Q: What surface of the target does the binder cover?

A: The target is a transposase family protein from Burkholderiales. The binder, an antibody Fv, covers the N-terminal tail of the sequence, the helix that follows and a neighbouring hydrophobic patch. All structures and binding effects here are computed, not measured, and may be mistaken.

Q: Here is the target: MILSTEALFTAALGLQSPWQVKHVELDTAKHRIDFDVQCNAKRLSCPHCGHADQGVHDRISKSWRHLDFIQSEAWLHADGPRVDGTACGKTTLVPAPGATAGSG

And the starting antibody: VH: QVQLVQSGAEVKKPGASVKVSCKASGYTFENSLLHWVRQAPGQGLEYMGWIFPGLGMTNYAQKFQGRVTMTRDTSISTVYMEVRRLRSDDTAVYYCATGLYGSTVWGQGTLVTVSS VL: DIVMTQSPSSLSASVGDRVTITCRASQNIGGLLHWYQHEPGKAPKLLIYAADNLAGGVTSRFSGSGSGTDFTLTISTLQPEDFATYYCLQSSYGSETFGGGTKVDIK

This is the structural model for those sequences.
Amino acid sequence: MILSTEALFTAALGLQSPWQVKHVELDTAKHRIDFDVQCNAKRLSCPHCGHADQGVHDRISKSWRHLDFIQSEAWLHADGPRVDGTACGKTTLVPAPGATAGSG
Amino acid sequence: QVQLVQSGAEVKKPGASVKVSCKASGYTFENSLLHWVRQAPGQGLEYMGWIFPGLGMTNYAQKFQGRVTMTRDTSISTVYMEVRRLRSDDTAVYYCATGLYGSTVWGQGTLVTVSS
Amino acid sequence: DIVMTQSPSSLSASVGDRVTITCRASQNIGGLLHWYQHEPGKAPKLLIYAADNLAGGVTSRFSGSGSGTDFTLTISTLQPEDFATYYCLQSSYGSETFGGGTKVDIK
Repeated sequence: MILSTEALFTAALGLQSPWQVKHVELDTAKHRIDFDVQCNAKRLSCPHCGHADQGVHDRISKSWRHLDFIQSEAWLHADGPRVDGTACGKTTLVPAPGATAGSG
Repeated sequence: QVQLVQSGAEVKKPGASVKVSCKASGYTFENSLLHWVRQAPGQGLEYMGWIFPGLGMTNYAQKFQGRVTMTRDTSISTVYMEVRRLRSDDTAVYYCATGLYGSTVWGQGTLVTVSS
Repeated sequence: DIVMTQSPSSLSASVGDRVTITCRASQNIGGLLHWYQHEPGKAPKLLIYAADNLAGGVTSRFSGSGSGTDFTLTISTLQPEDFATYYCLQSSYGSETFGGGTKVDIK
């Protein structure tokens, strides 16, 4: 498959598996680019206790600002997973990836 | 329907430059990568690089770094690909292509002949 | 850049034959390997994407396998319309590279 726009921006945003760009929307008139980012893994490490292969409890919609791309304001949008930590007993949001601001 | 239409064939001398255009229609030009691939006579397909027209971002295969420049004019949905310092082994058919919705659309090809 | 080594460069076969074509990547590309069919005078046609997924509208006579560095395209029962040149294409690491191609000719 010829390299897709989504694969390009997954790399440019510094996203690593299981996080990837699913959709890119550029609005040149508004000087804005929006990235829909997803994590499709069904099992993740718990951010609180560190145990691997924990189930996803739910997902929370998040949006955050990224550094500009050229002259366009960049925003990331994700349904961020919360995992059930079996060792700690806590439901913990997996941190949003990629942005140095870490706004999620 | 998605369509890519390229400029006509060119004959050039070694050391000259060539600029091939690729006009897109039927999709949102700014939001999709546009790729360039060439095929020399009797040879396989050779990947040259891509441009993202909405931002003007480019990436060139290592073989073409320093000799190839891709630009665009979004007002006419057109990408330009220029090869400088042409050599006889740059003789090829040059294609633009875009990947959309799990498929690939190719331009009709542009023959560039480099001969003394 | 990643180098793709495709073999054989050409082969002769008869209708009904089983054909196997291989590609090797110079470094691990995961499953990001695609197969194209190219007939002279036509645009290349996607057959297999991401190593083993059949592209829409492509006959199940085509199949792909492999991961990491070694990949295979198989045509189970060669048909007259399958005489073409086949290319692998890798799409890892923000760029793409074609293999050298395999020309499948009528015996």

Numbering each chain sequentially, without an antibody scheme, what touches what?

A: Target Met1, Ile2 and Leu3 lie between the two antibody chains, their backbone hydrogen-bonded by light His34, light Tyr36, light Glu96 and heavy His35. Heavy Leu33, Trp50 and Phe52 meet the helix, and heavy Leu55 reaches target Leu26 and Ile70. This design is our first reference, the best so far.

Q: What happens with heavy G102Y plus light S95A?

A: Heavy Gly102 in CDR-H3 grazes target Met1, while light Ser95 in CDR-L3 has no lasting contact. Predicted binding is about the same, so the reference stays. Neither new side chain settles against the target, which probably explains it.

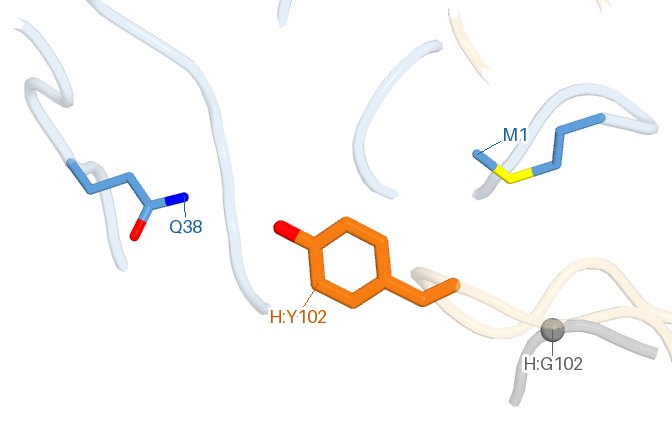
Heavy G102Y, with the old residue gray, the new one orange, and target Met1 and Gln38 blue. Only one of the repeated predictions is pictured each time, with dashes for its possible hydrogen bonds; the description keeps to bonds found in a majority of the models.

Q: And heavy G99S with light G94L?

A: Heavy Gly99 in CDR-H3 has no consistent target partner, and light Gly94 in CDR-L3 brushes target Leu3. The modelled interface improves, and this mutant becomes the reference. The serine hydrogen-bonds to the backbone of target Ile2 and touches Ser4, while the leucine rests on target Leu8. Both plausibly fill space that glycine leaves empty, but their contributions can't be separated.

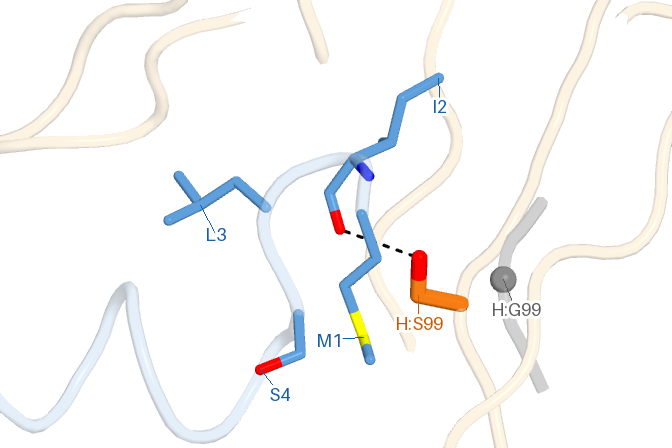
Heavy G99S beside target Met1, Ile2, Leu3 and Ser4.

Q: What about light S91T alone?

A: Light Ser91 in CDR-L3 only skims target Met1 and Leu3. The prediction hardly moves, and the substitution is set aside. Threonine lies against target Ile2 and Leu3, but its extra methyl apparently adds little.

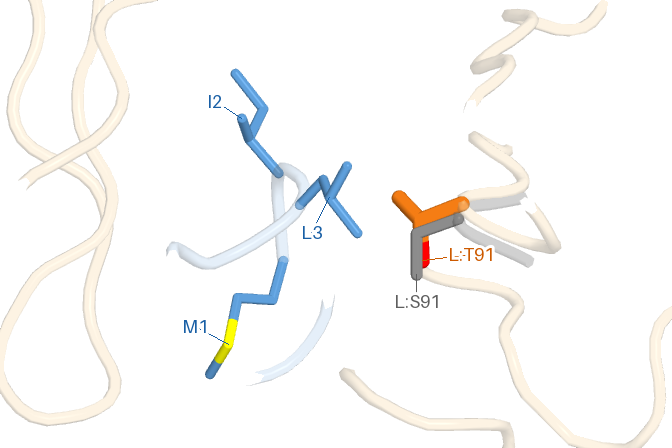
Light S91T with target Met1, Ile2 and Leu3.

Q: How do heavy H35E and light Y93W fare?

A: Heavy His35 in CDR-H1 contacts target Ile2 and Leu3 and bonds to the Leu3 backbone; light Tyr93 in CDR-L3 has no regular contact. This mutant is a poorer predicted binder and is dropped. Glutamate still touches target Leu3 but loses the bond, and tryptophan finds no partner. Light His34 also loses its bond to target Met1, suggesting a looser hold on the tail.

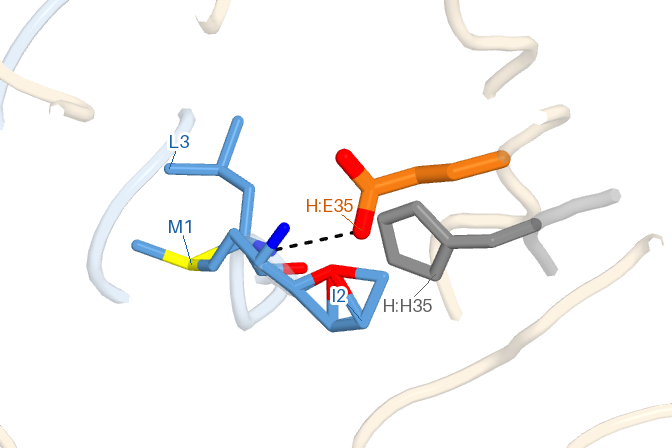
Heavy H35E near target Met1, Ile2 and Leu3.

Q: What if heavy T104E is paired with light S91T?

A: Heavy Thr104 in CDR-H3 makes glancing contact with target Met1 and Ile2, as light Ser91 does with target Met1 and Leu3. The mutant is predicted to bind more tightly, so both substitutions enter the reference. Glutamate lies along target Met1 and Ile2 and bonds to the Ile2 backbone, while heavy Ser99 gives up its bond there. Light Thr91 touches target Ile2. Since light S91T alone is neutral, the longer reach of glutamate is the likelier cause.

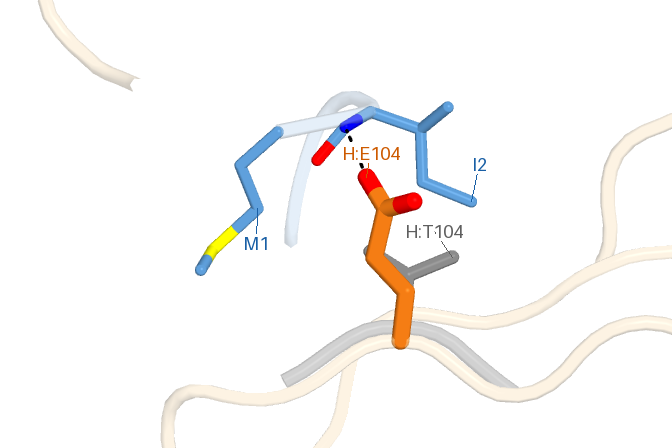
Heavy T104E with target Met1 and Ile2.

Q: And heavy E104I with light H34F?

A: Heavy Glu104 touches target Met1 and Ile2 and bonds to the latter's backbone; light His34 in CDR-L1 touches target Met1 and bonds to its backbone. The modelled interface deteriorates sharply, and the reference stands. Both replacements keep their neighbours, but neither side chain can hydrogen-bond. A new bond from light Tyr36 to target Met1 seems insufficient compensation.

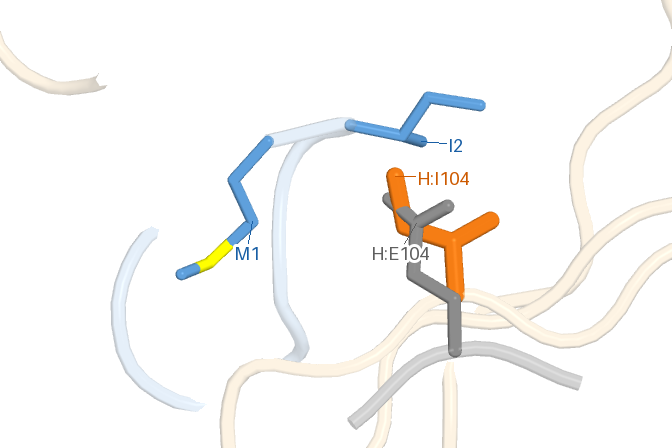
Heavy E104I beside target Met1 and Ile2.

Q: What comes of heavy H35L plus light E96F?

A: Heavy His35 and light Glu96, in CDR-L3, each contact target Ile2 and Leu3 and bond to the Leu3 backbone. This is a far poorer predicted binder, and it isn't kept. No reliable bound arrangement emerges, so blaming the removal of two polar partners for that backbone is only an inference.

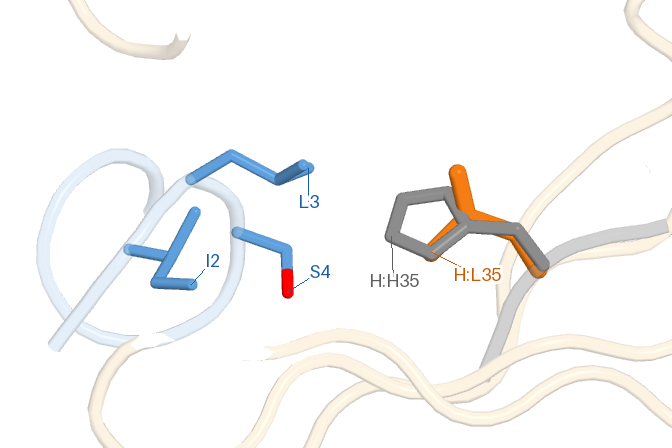
Heavy H35L with target Ile2, Leu3 and Ser4.

Q: How about heavy L33F and light H34L?

A: Heavy Leu33 in CDR-H1 touches target Leu3, Ser4, Thr5 and Leu8, with a backbone bond to Thr5; light His34 holds target Met1. The mutant is predicted to bind much more weakly and is discarded. Its placement is too uncertain to read contacts from. Crowding by phenylalanine or loss of the histidine's bond could be responsible.

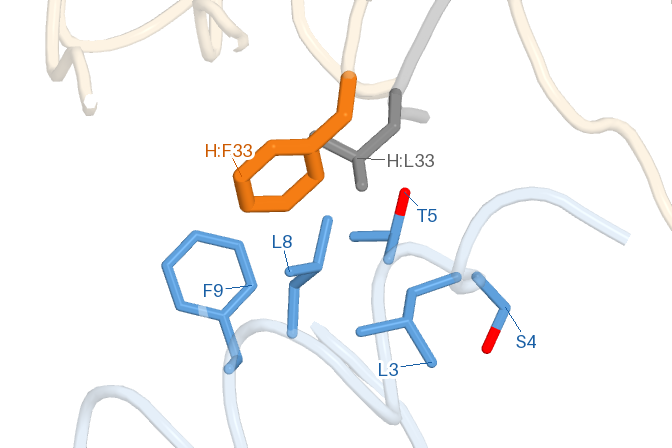
Heavy L33F among target Leu3, Ser4, Thr5, Leu8 and Phe9.

Q: What do light Y49F and light E96N do?

A: Light Tyr49, in the framework, now just brushes target Met1, while light Glu96 contacts target Ile2 and Leu3. The modelled interface is about as good as before, leaving the reference unchanged. Phenylalanine leans on target Met1, and asparagine preserves the bond to the target Leu3 backbone, so the negative charge appears dispensable here.

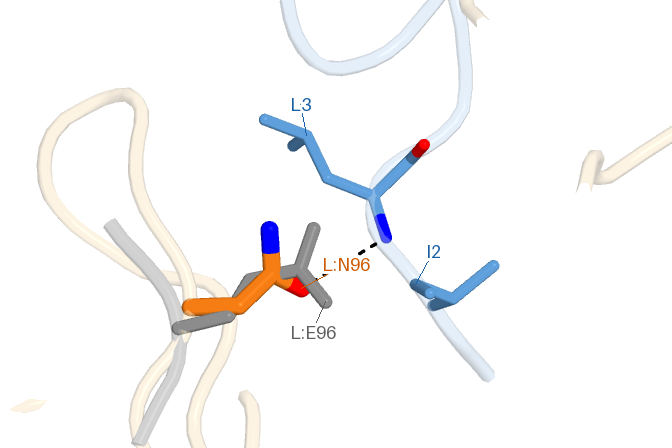
Light E96N near target Ile2 and Leu3.

Q: And heavy A97V?

A: Heavy Ala97, at the base of CDR-H3, scarcely reaches target Ile2. Predicted binding holds level, so alanine stays. Valine meets target Ile2, as does heavy Tyr47, but these added contacts bring no evident benefit.

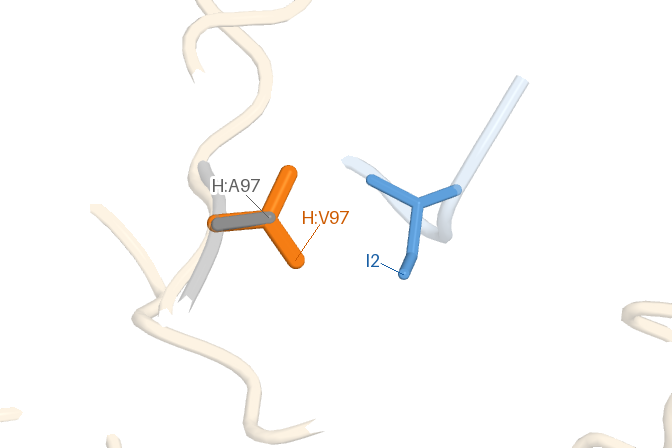
Heavy A97V beside target Ile2.

Q: What about heavy E30N with heavy E104P?

A: Heavy Glu30 in CDR-H1 grazes target Leu26, and heavy Glu104 holds target Met1 and Ile2. The modelled interface deteriorates, so neither substitution is retained. Asparagine only skims target Leu26 and Thr28, and proline hardly reaches target Ile2. That residue's backbone loses its bonds to both heavy position 104 and light Tyr36, a likely source of the decline.

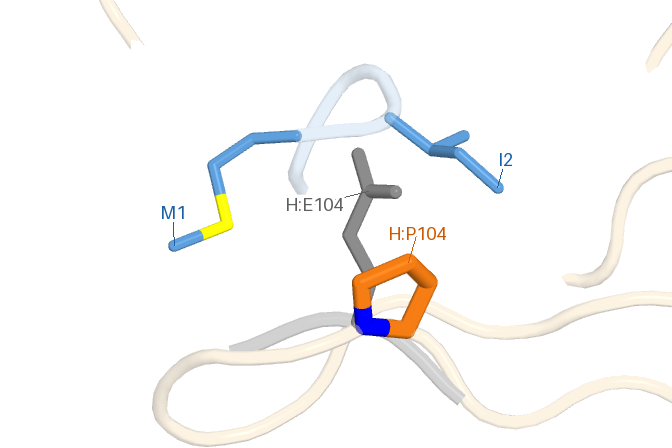
Heavy E104P with target Met1 and Ile2.

Q: And heavy M57Y together with heavy E104H?

A: Heavy Met57 in CDR-H2 rests on target Ile70, and heavy Glu104 again holds target Met1 and Ile2. The result is a much poorer predicted binder, and the reference remains. With no trustworthy complex, contacts can't explain it, though either ring might fit badly where a flexible side chain sits.

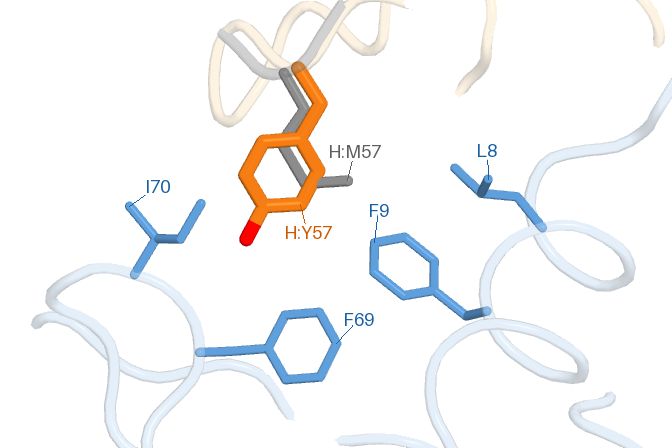
Heavy M57Y with target Leu8, Phe9, Phe69 and Ile70.

Q: What does heavy L33P do?

A: Heavy Leu33 spans target Leu3, Ser4, Thr5 and Leu8, where tail becomes helix. The mutant is a better predicted binder and takes over as reference. Proline keeps the last three contacts, though not the backbone bond to target Thr5. Heavy Leu55 gains target Phe9, heavy Met57 gains target Phe69, and light Thr91 shifts from target Ile2 to Leu3. The compact, rigid ring may let CDR-H2 settle onto the hydrophobic patch.

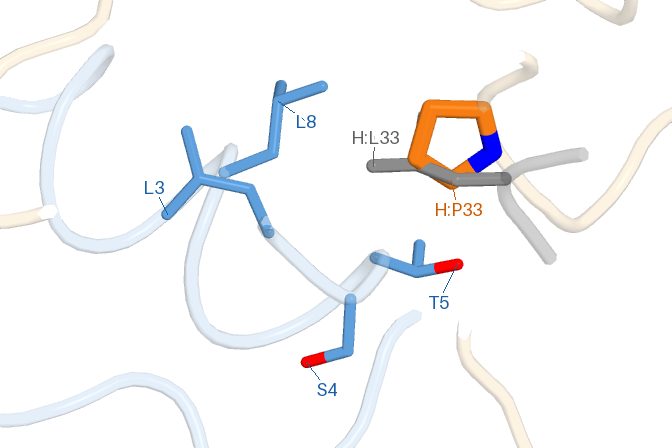
Heavy L33P among target Leu3, Ser4, Thr5 and Leu8.

Q: How do heavy F52Q and heavy L55I fare?

A: In CDR-H2, heavy Phe52 covers target Thr5 and Phe9, and heavy Leu55 covers target Phe9 and Leu26. This mutant is predicted to bind far more weakly and is left behind. Glutamine makes only faint contacts, isoleucine moves to target Ile33, and light Glu96 loses its bond to target Leu3. Uncovering target Phe9 is plausibly the main cost.

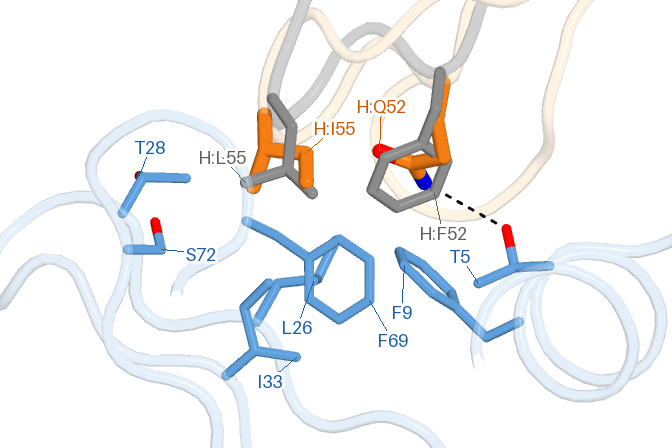
Heavy F52Q and L55I with target residues including Thr5, Phe9, Leu26 and Ile33.

Q: What about heavy H35L combined with light H34L?

A: These histidines bond to the backbone of target Leu3 and Met1, respectively. The modelled interface deteriorates, and the reference keeps both. The leucines still nestle against the tail, but both bonds vanish, along with that from light Tyr36 to target Ile2. Hydrophobic contact seems not to replace them.

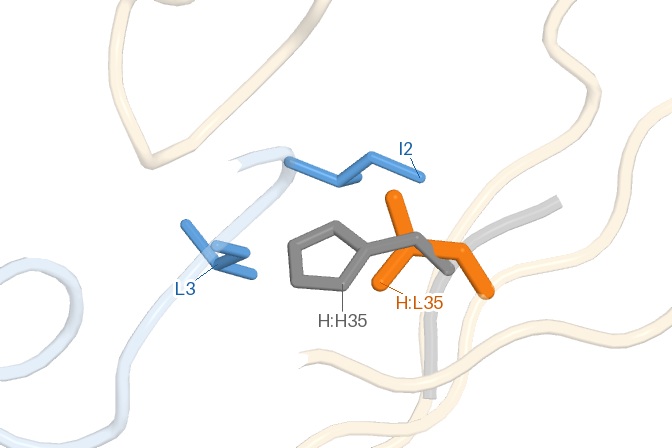
Heavy H35L beside target Ile2 and Leu3.

Q: And heavy S32R with light L89F?

A: Heavy Ser32 in CDR-H1 brushes target Thr5, and light Leu89 in CDR-L3 contacts target Ile2. Predicted binding is essentially unchanged, so the pair isn't adopted. Arginine bonds to target Thr5 and forms a salt bridge with target Glu6, while phenylalanine touches target Met1 and Ile2. Light Glu96 loses its bond to target Leu3, perhaps offsetting those gains.

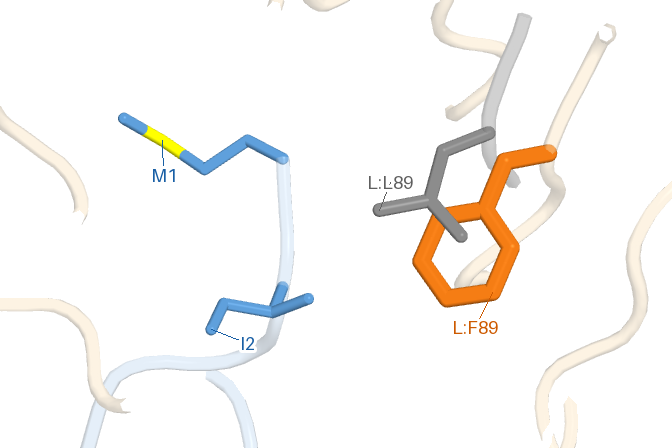
Light L89F near target Met1 and Ile2.

Q: Which design is best overall?

A: The one carrying heavy L33P, G99S and T104E with light S91T and G94L. It is a far better predicted binder than the start, although confidence in its modelled interface is moderate.

Its sequence is: VH: QVQLVQSGAEVKKPGASVKVSCKASGYTFENSPLHWVRQAPGQGLEYMGWIFPGLGMTNYAQKFQGRVTMTRDTSISTVYMEVRRLRSDDTAVYYCATSLYGSEVWGQGTLVTVSS VL: DIVMTQSPSSLSASVGDRVTITCRASQNIGGLLHWYQHEPGKAPKLLIYAADNLAGGVTSRFSGSGSGTDFTLTISTLQPEDFATYYCLQTSYLSETFGGGTKVDIK

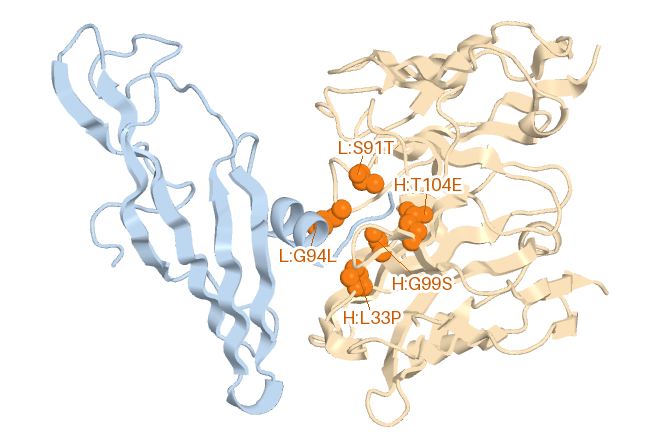
The whole final complex, with the target pale blue, the binder pale orange and side chains that differ from the start as orange spheres.

Q: So what does this target want from a binder?

A: The predictions favor polar partners for the backbone of its tail: light His34 for target Met1, heavy Glu104 and light Tyr36 for target Ile2, and heavy His35 for target Leu3, supported by glutamate or asparagine at light 96. Over the helix and adjoining patch they favor hydrophobic side chains: compact proline at heavy 33, with heavy Trp50, Phe52, Leu55 and Met57. Heavy Ser99 and light Leu94 help as a pair.

They disfavor removing the histidines or heavy Glu104, adding bulk at heavy 33, and thinning the cover over target Phe9, though this evidence comes from paired substitutions. Extra hydrophobic contact with target Ile2 alone brings little predicted gain.